The target is a DUF4440 domain-containing protein from Bacteroidota.

Target sequence: MKNTAILICAFLALSCTQKKFDTKAEGEKIMQISREWSQVASTGDVEKTVDYWAEDAILLSAGQEPLQGKDAIKNMVEESFKIPGFRISWQPQNVVVSESGDMAYIIEDSQISFPDSSGQIQTENNKAVSIWRKQKNGEWKNVIDISTPGPNQNK

Starting nanobody, numbered sequentially along the chain: DVQLVESGGGLVQPGGSLRLSCAASGRTSNTYPMGWFRQAPGKEREFVVAIINWFVIRDAVSLEGRFTISRDNAKNTVYLQINSLRPEDTAVYYCASSSDLSVLKRGDRGDVEYWGQGTLVTVSS

Co-folded model of the target and the binder:
């Protein structure tokens, strides 16, 4: 009876000390990774830009078939960066990290700039959701990206 | 070589809708820009809309968003959805592709590498 009671109390104390996970601090870390990613993309470095996606990442957009896997995404990034005057940037706005700390999502504002037929730069504003998973090595990678047009202003 | 085959043209009423298709075959890439031009009677061929890449779609501003392009990469096919049709939309619609991204942006037919045969859209007056 006495030995069993002591063991139960010890297990409860260990459980209490292991419940704390600082999702706010982890969220700020992932937000900073996303900001750095936007800066990397602005340099036109294909390899570094693509490295933020997981091997099995999926990209979704209206009117498009999904892009599945890092190789398909790399092809898309390569062709985009070859467009004269192409620019992409984004600003993470809101992050939520799972209680277990292994998944997160970010809501982002993003901008794609592209010359029109007259050569003038046009910018399209989008909303994006990125879903992140912590990998076995502890790195955060993007596993799902979804993009939708922002509000249609007077064109 | 790339072959482009348009379909879906026909006679429609004003205010109606029509969906054109362009099937690509041959040495195509899922990343090749694809787009639509049109030629009204007595006018020069003009740019309508293009998918430049997965993120980037450009349309002619004068068309007021009535023309929507989409792509099905599994079928190597692009679509042109035309809504709120007007008699001035009567034209032969041409599918176009080029490995040079700037060509489809400028709408300069002289630099387009591949053309389809065209499909006629007639909007009754």
């Amino acid at each position: 009876m006495k030995n069993t009671a002591i063991l139960i109390c010890a297990f409860l104390a260990l459980s209490c000390t292991q419940k704390k996970f600082d999702t706010k601090a982890e969220g700020e870390k992932i937000m900073q990774i996303s900001r750095e990613w936007s800066q990397v993309a602005s340099t036109g470095d294909v390899e570094k830009t693509v490295d933020y996606w997981a091997e099995d990442a999926i990209l979704l957009s209206a009117g498009q078939e999904p892009l599945q896997g890092k190789d398909a995404i790399k092809n898309m990034v390569e062709e985009s960066f070859k467009i004269p005057g192409f620019r992409i940037s984004w600003q993470p706005q809101n992050v939520v990290v799972s209680e277990s700390g292994d998944m997160a999502y970010i809501i982002e504002d993003s901008q794609i700039s592209f010359p029109d037929s007259s050569g003038q730069i046009q910018t399209e504003n989008n909303k994006a959701v990125s879903i992140w998973r912590k990998q076995k090595n502890g790195e955060w990678k993007n596993v799902i990206d979804i993009s939708t047009p922002g509000p249609n202003q007077n064109k | 070589d790339v072959q482009l085959v348009e379909s879906g043209g026909g006679l429609v009423q004003p205010g109606g809708s029509l969906r054109l298709s362009c099937a690509a075959s041959g040495r195509t890439s899922n990343t090749y820009p694809m787009g639509w031009f049109r030629q009204a009677p007595g006018k020069e061929r003009e740019f309508v809309v293009a998918i430049i890449n997965w993120f980037v779609i450009r349309d002619a501003v004068s068309l007021e968003g009535r023309f929507t392009i989409s792509r099905d990469n599994a079928k190597n096919t692009v679509y042109l959805q035309i809504n709120s049709l007007r008699p001035e939309d009567t034209a032969v619609y041409y599918c176009a592709s080029s490995s040079d991204l700037s060509v489809l942006k400028r709408g300069d037919r002289g630099d387009v590498e591949y053309w389809g045969q065209g499909t006629l859209v007639t909007v009754s007056s």

None of these binders has been made or tested, so every structure and outcome here is a computed prediction.

The starting design, our first reference, has no reliable pose on the target, so its CDR2 residue Ile51 has no known partners. Does mutating isoleucine 51 to tyrosine cost us any binding?

Result: Yes, predicted binding is lost. This variant has no reliable pose either, so contacts cannot explain the drop. We keep Ile51.

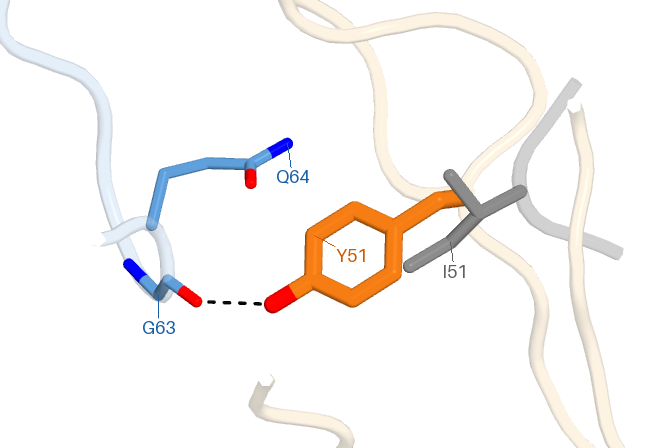
Isoleucine 51 to tyrosine near target Gly63 and Gln64, with the old side chain gray, the new one orange and target residues blue. Here and below, any dashes link polar atoms that lie close in one sampled model; the text goes by what most predictions agree on, which may be fewer bonds.

Leu101, in the binder's CDR3, likewise has no known partners. Is leucine 101 to tryptophan an improvement?

Result: Yes, a predicted improvement, and the variant becomes the reference. A credible pose appears, with Trp101 against the target's Ile83, Phe114 and Pro115. The broad ring probably helps the binder settle on this hydrophobic patch.

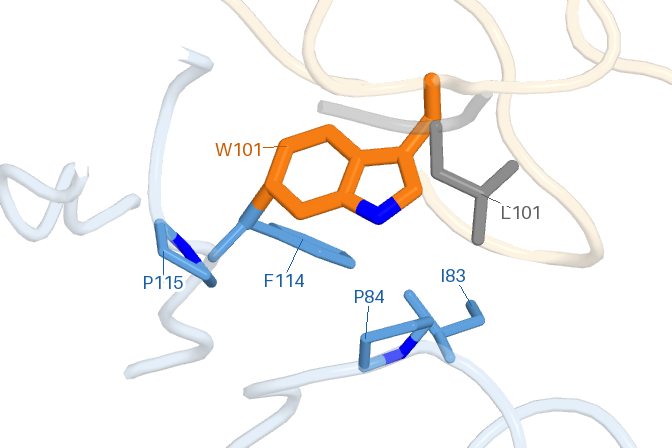
Leucine 101 to tryptophan by target Ile83, Pro84, Phe114 and Pro115, with the old binder laid onto the new pose.

Arg58, in CDR2, has a backbone hydrogen bond with target Glu124 and rests on Pro149. What does arginine 58 to asparagine do to the interaction?

Result: It tightens the modelled interaction, and we carry Asn58 forward. The asparagine only grazes those partners. Elsewhere, binder Thr31 reaches Ile83 and binder Asp100 hydrogen-bonds to Ser117, while Trp54, Phe55 and Trp101 give up some packing. The benefit may be indirect, with a shorter side chain letting the loops reseat.

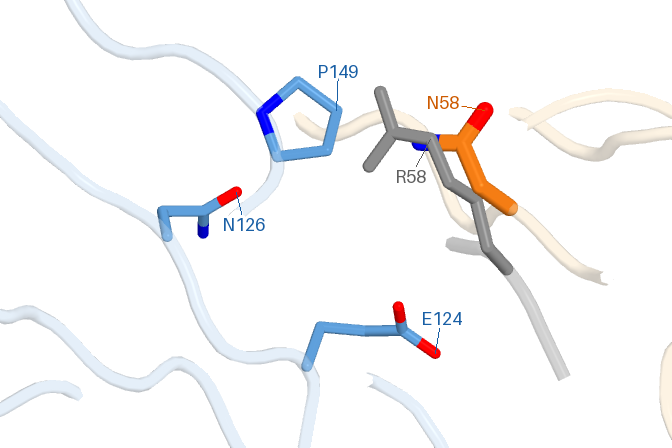
Arginine 58 to asparagine beside target Glu124, Asn126 and Pro149.

Ser102, in CDR3, lies against target Asp116. Is there a binding cost to mutating serine 102 to threonine?

Result: Yes, binding is predicted to fall, so Ser102 stays. Threonine touches Gln122 as well as Asp116, and binder Arg19 gains a salt bridge to Glu65, but the binder loses packing on Glu79, Glu124 and Gly63. With contacts traded both ways, the cause is unclear.

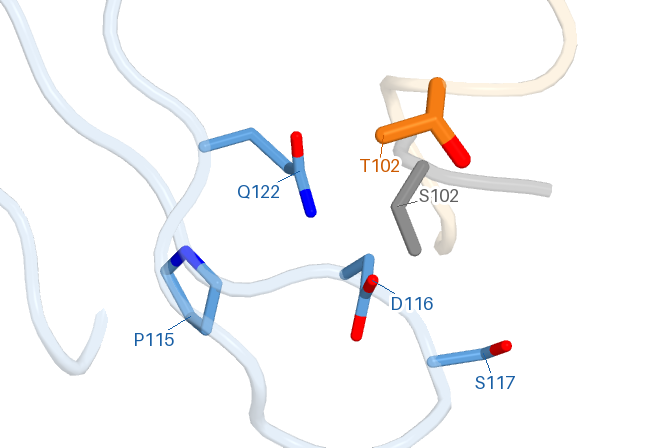
Serine 102 to threonine with target Pro115, Asp116, Ser117 and Gln122.

Asn53, in CDR2, hydrogen-bonds to a target helix, at Ser80 and the backbone of Met76. Does asparagine 53 to serine improve binding?

Result: No, a predicted regression. Serine keeps the bond to Ser80 but loses the one to Met76, and binder Asp100 no longer bonds to Ser117. The longer amide seems better able to span both helix partners, and we retain it.

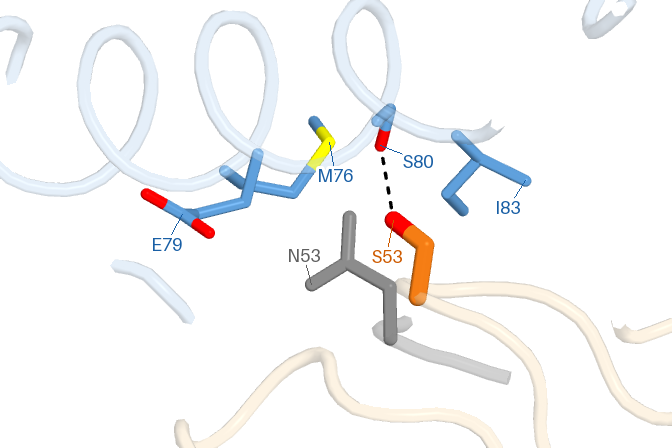
Asparagine 53 to serine facing target Met76, Glu79, Ser80 and Ile83.

Thr31, in CDR1, leans on the target's Glu79 and Ile83. How does threonine 31 to serine affect the interaction?

Result: Nothing notable happens; the modelled interaction holds, and the reference is unchanged. Serine gives up the packing but hydrogen-bonds to Glu79, plausibly an even exchange.

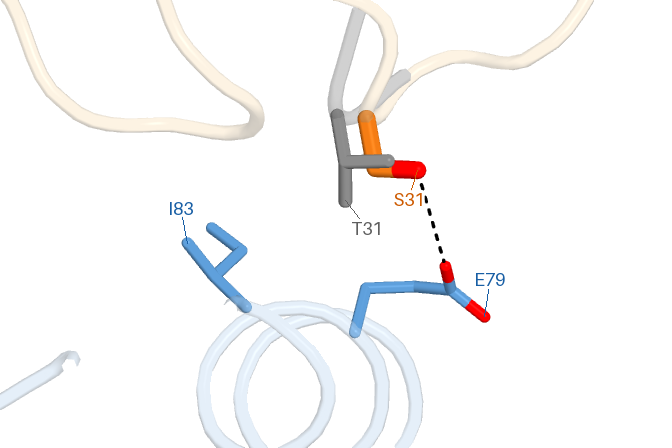
Threonine 31 to serine next to target Glu79 and Ile83.

Lys105, in CDR3, forms a salt bridge with Glu124 on a target strand. Does lysine 105 to isoleucine cost us anything?

Result: Yes, the predicted loss is large, and no dependable pose remains. Isoleucine cannot pair with a carboxylate, which suggests that the charge pair helps position the binder. Lys105 stays.

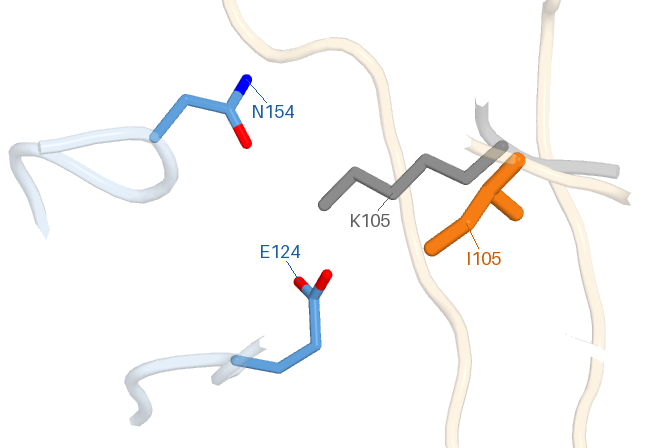
Lysine 105 to isoleucine near target Glu124 and Asn154, with the variant laid onto the earlier pose.

Asp100, also in CDR3, touches target Ser117 and hydrogen-bonds to its side chain and backbone. Is aspartate 100 to isoleucine an improvement?

Result: No; predicted binding is neither better nor worse, and we keep the aspartate. Isoleucine finds no lasting partner, and binder Trp101 slips off Phe114 and Gln122. The bonds to Ser117 appear dispensable, perhaps because water can satisfy that loop just as well.

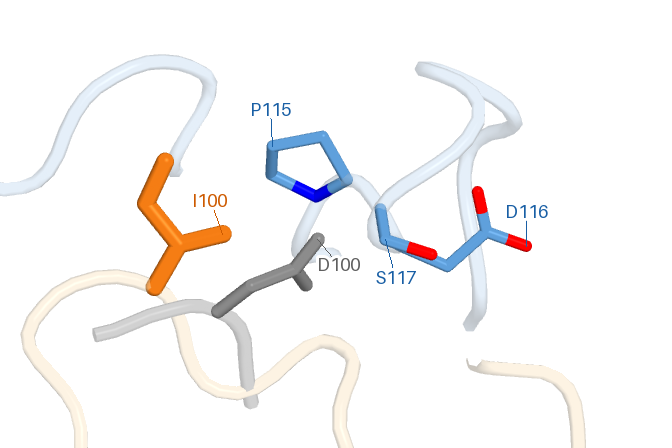
Aspartate 100 to isoleucine beside target Pro115, Asp116 and Ser117.

Trp54, in CDR2, spreads across the target's Ser61, Gln64, Leu67 and Met76. What does tryptophan 54 to serine do to the interaction?

Result: It greatly loosens the predicted interaction, and the binder can no longer be placed with confidence. Serine is probably far too small and polar to cover the surface between the target's loop and helix. Trp54 stays.

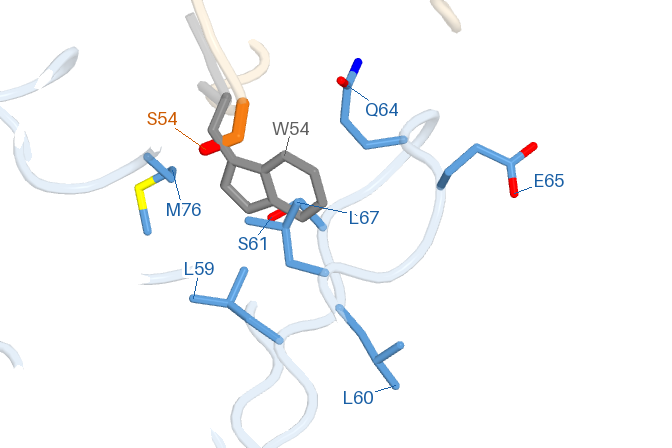
Tryptophan 54 to serine among target Leu59, Leu60, Ser61, Gln64, Glu65, Leu67 and Met76.

Ile52, in CDR2, sits against target Phe114. Do we pay for mutating isoleucine 52 to tyrosine?

Result: Yes, heavily: predicted binding falls and the pose becomes uncertain. Although tyrosine can stack with phenylalanine, this spot may only have room for a compact hydrophobic side chain. We keep Ile52.

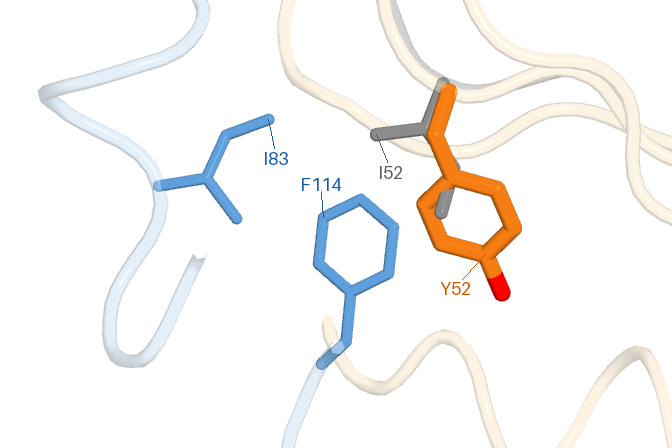
Isoleucine 52 to tyrosine by target Ile83 and Phe114.

In the same loop, Ile52 meets target Phe114, Trp54 covers Ser61, Gln64, Leu67 and Met76, Phe55 contacts Phe86 and Ile112, and Val56 brushes Gln64. Does combining isoleucine 52 to leucine, tryptophan 54 to proline, phenylalanine 55 to glycine and valine 56 to threonine improve binding?

Result: No, a large predicted regression, with no trustworthy pose, and none of these mutations is kept. Removing the aromatic rings is a likely cause, but the blame cannot be divided among simultaneous changes.

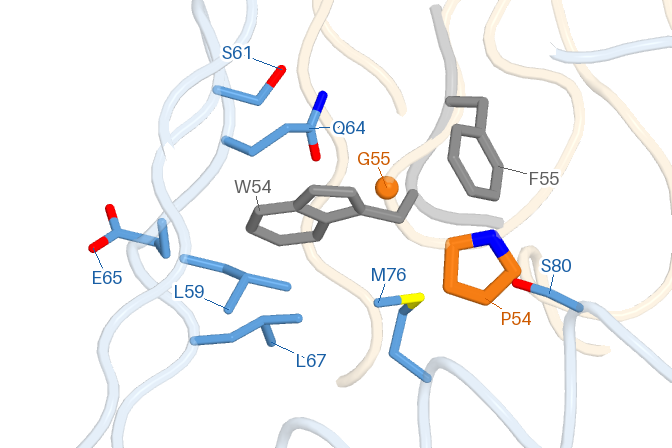
Tryptophan 54 to proline and phenylalanine 55 to glycine, laid onto the earlier pose near target Ser61, Gln64, Leu67 and Met76.

Binder Asn53 still bonds to Met76 and Ser80 of the target helix. What happens with asparagine 53 to methionine?

Result: The modelled interaction loosens greatly, so Asn53 remains. Methionine lies against Ile83 and Phe86, the helix hydrogen bonds vanish, and the pose shifts. Taken with the serine variant, this suggests that the amide holds the loop in register, which hydrophobic contact cannot replace.

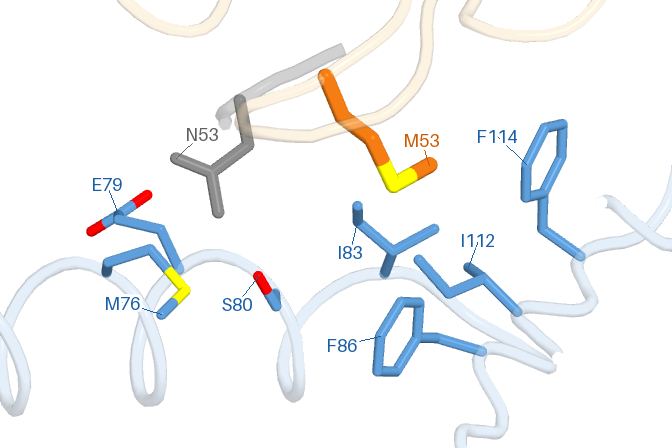
Asparagine 53 to methionine among target Met76, Ser80, Ile83 and Phe86.

Phe55, in CDR2, nestles against the target's Phe86 and Ile112. Does phenylalanine 55 to arginine cost us binding?

Result: Yes, a great deal is predicted to be lost, along with any reliable pose. Burying a charge among these nonpolar residues is probably expensive. Phe55 stays.

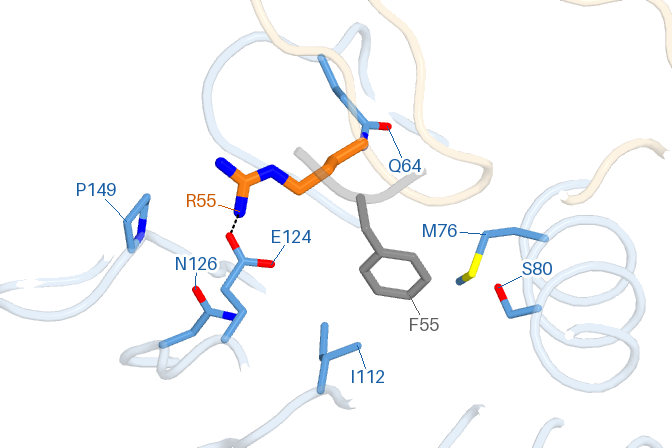
Phenylalanine 55 to arginine near target Met76, Ser80, Ile112 and Glu124.

Binder Tyr32, in CDR1, has no steady partner, Val56 grazes target Gln64, Trp101 touches Phe114 and Gln122, and Ser102 touches Asp116. Is a variant with tyrosine 32 to tryptophan, valine 56 to proline, tryptophan 101 to leucine and serine 102 to threonine an improvement?

Result: Yes, a predicted improvement, and the whole set enters the reference. Trp32 has no steady partner, Pro56 skims Ser61, Gln64 and Glu124, and Leu101 keeps contact with Phe114. Thr102 lies on Pro115 and Asp116 and hydrogen-bonds to the backbone of Ser117, as Asp100 lets go of that residue.

No single mutation can take the credit. Context evidently matters: Thr102 alone was unfavorable, and position 101 is back to its starting leucine.

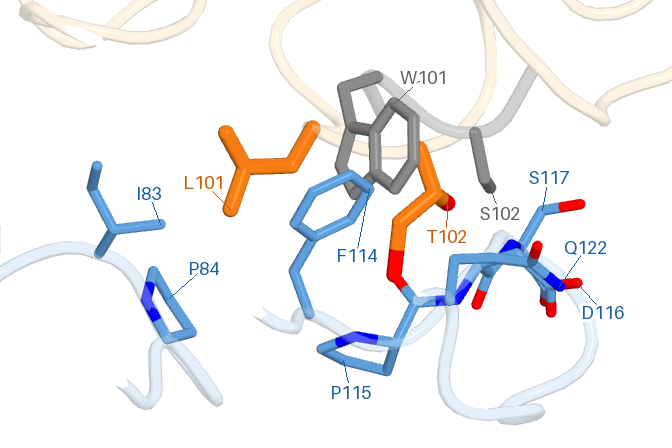
Serine 102 to threonine and tryptophan 101 to leucine near target Phe114, Pro115, Asp116 and Ser117.

In this reference, binder Ile52 rests on target Ile83. What does isoleucine 52 to serine do to the interaction?

Result: It loosens the predicted interaction severely and leaves the pose undetermined. A small polar side chain presumably leaves a gap against the hydrophobic patch, so we keep Ile52.

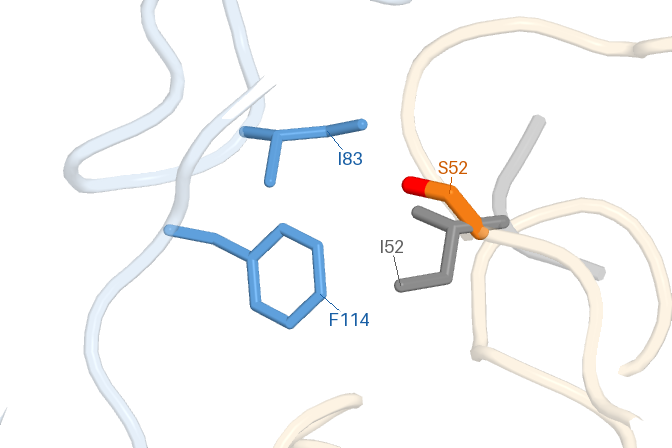
Isoleucine 52 to serine near target Ile83 and Phe114, with the variant laid onto the earlier pose.

With binder Ile52 now against Ile83 instead of Phe114, does isoleucine 52 to tyrosine carry a cost?

Result: Yes, again a large predicted loss with no credible pose, and Ile52 stays. Both the smaller and the larger replacement fare badly, which points to a snug nonpolar fit.

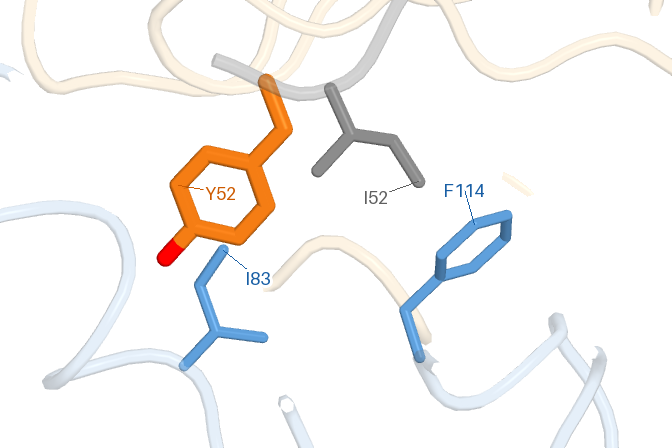
Isoleucine 52 to tyrosine in the updated binder, beside target Ile83 and Phe114.

Binder Phe55 now contacts the target's Met76, Phe86, Ile88 and Ile112. Does phenylalanine 55 to leucine improve binding?

Result: No, a predicted regression, and Phe55 is retained. Of those partners, leucine reaches only Ile112. Unlike arginine it preserves a pose, so hydrophobic character seems to help, while the full ring is probably needed to fill the pocket.

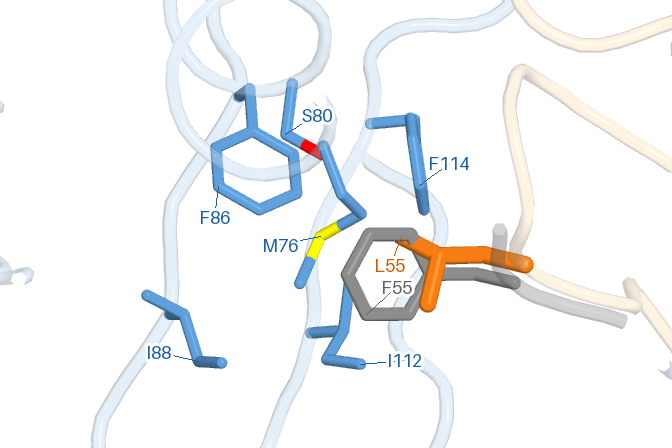
Phenylalanine 55 to leucine among target Met76, Phe86, Ile88 and Ile112.

Pro33, in CDR1, makes no lasting contact with the target. What does proline 33 to phenylalanine do to the interaction?

Result: It tightens the modelled interaction and is carried forward. Phe33 meets target Phe114, and neighboring Trp32 settles on Ile83 and Pro84, while Thr31 leaves Ile83. The gain probably comes from these rings covering more of the hydrophobic patch.

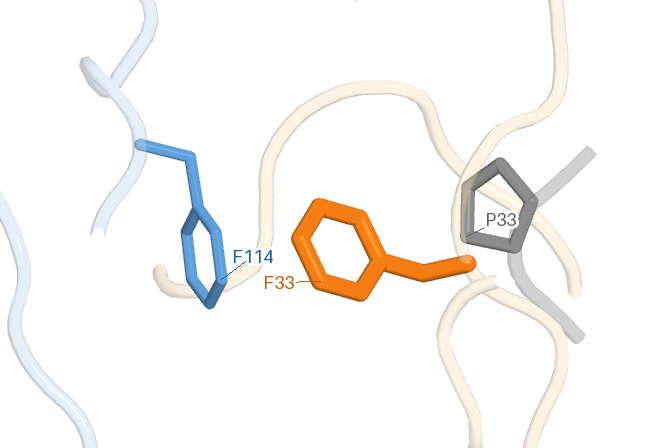
Proline 33 to phenylalanine next to target Phe114.

This variant is the best design overall, differing from the start by Trp32, Phe33, Pro56, Asn58 and Thr102. It is predicted to bind far better than the start, though its interface is modelled with only moderate confidence.

Final sequence: DVQLVESGGGLVQPGGSLRLSCAASGRTSNTWFMGWFRQAPGKEREFVVAIINWFPINDAVSLEGRFTISRDNAKNTVYLQINSLRPEDTAVYYCASSSDLTVLKRGDRGDVEYWGQGTLVTVSS

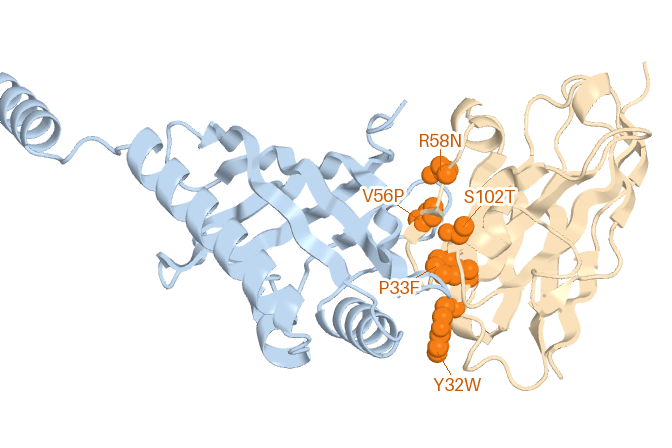
The final complex, with the target pale blue, the binder pale orange and side chains that differ from the start as orange spheres.

The predictions favor a hydrophobic interface centered on CDR2. They call for a broad tryptophan at binder position 54 across the target's Leu59 to Ser61, Gln64, Leu67 and Met76, and a phenylalanine at 55 in the pocket of Met76, Phe86, Ile88 and Ile112. The target's patch of Ile83, Pro84 and Phe114 suits a compact isoleucine at 52, aromatic rings at 32 and 33, and a hydrophobic residue at 101.

The favored polar anchors are binder Asn53, bonding to the target's Met76 and Ser80, and binder Lys105, pairing with Glu124. Asparagine is preferred to arginine at 58, while 31 and 100 tolerated the changes tried. The predictions argue against shrinking the rings at 54 or 55, placing a charge at 55, making 52 bulky or small and polar, and exchanging either polar anchor for a hydrophobic side chain.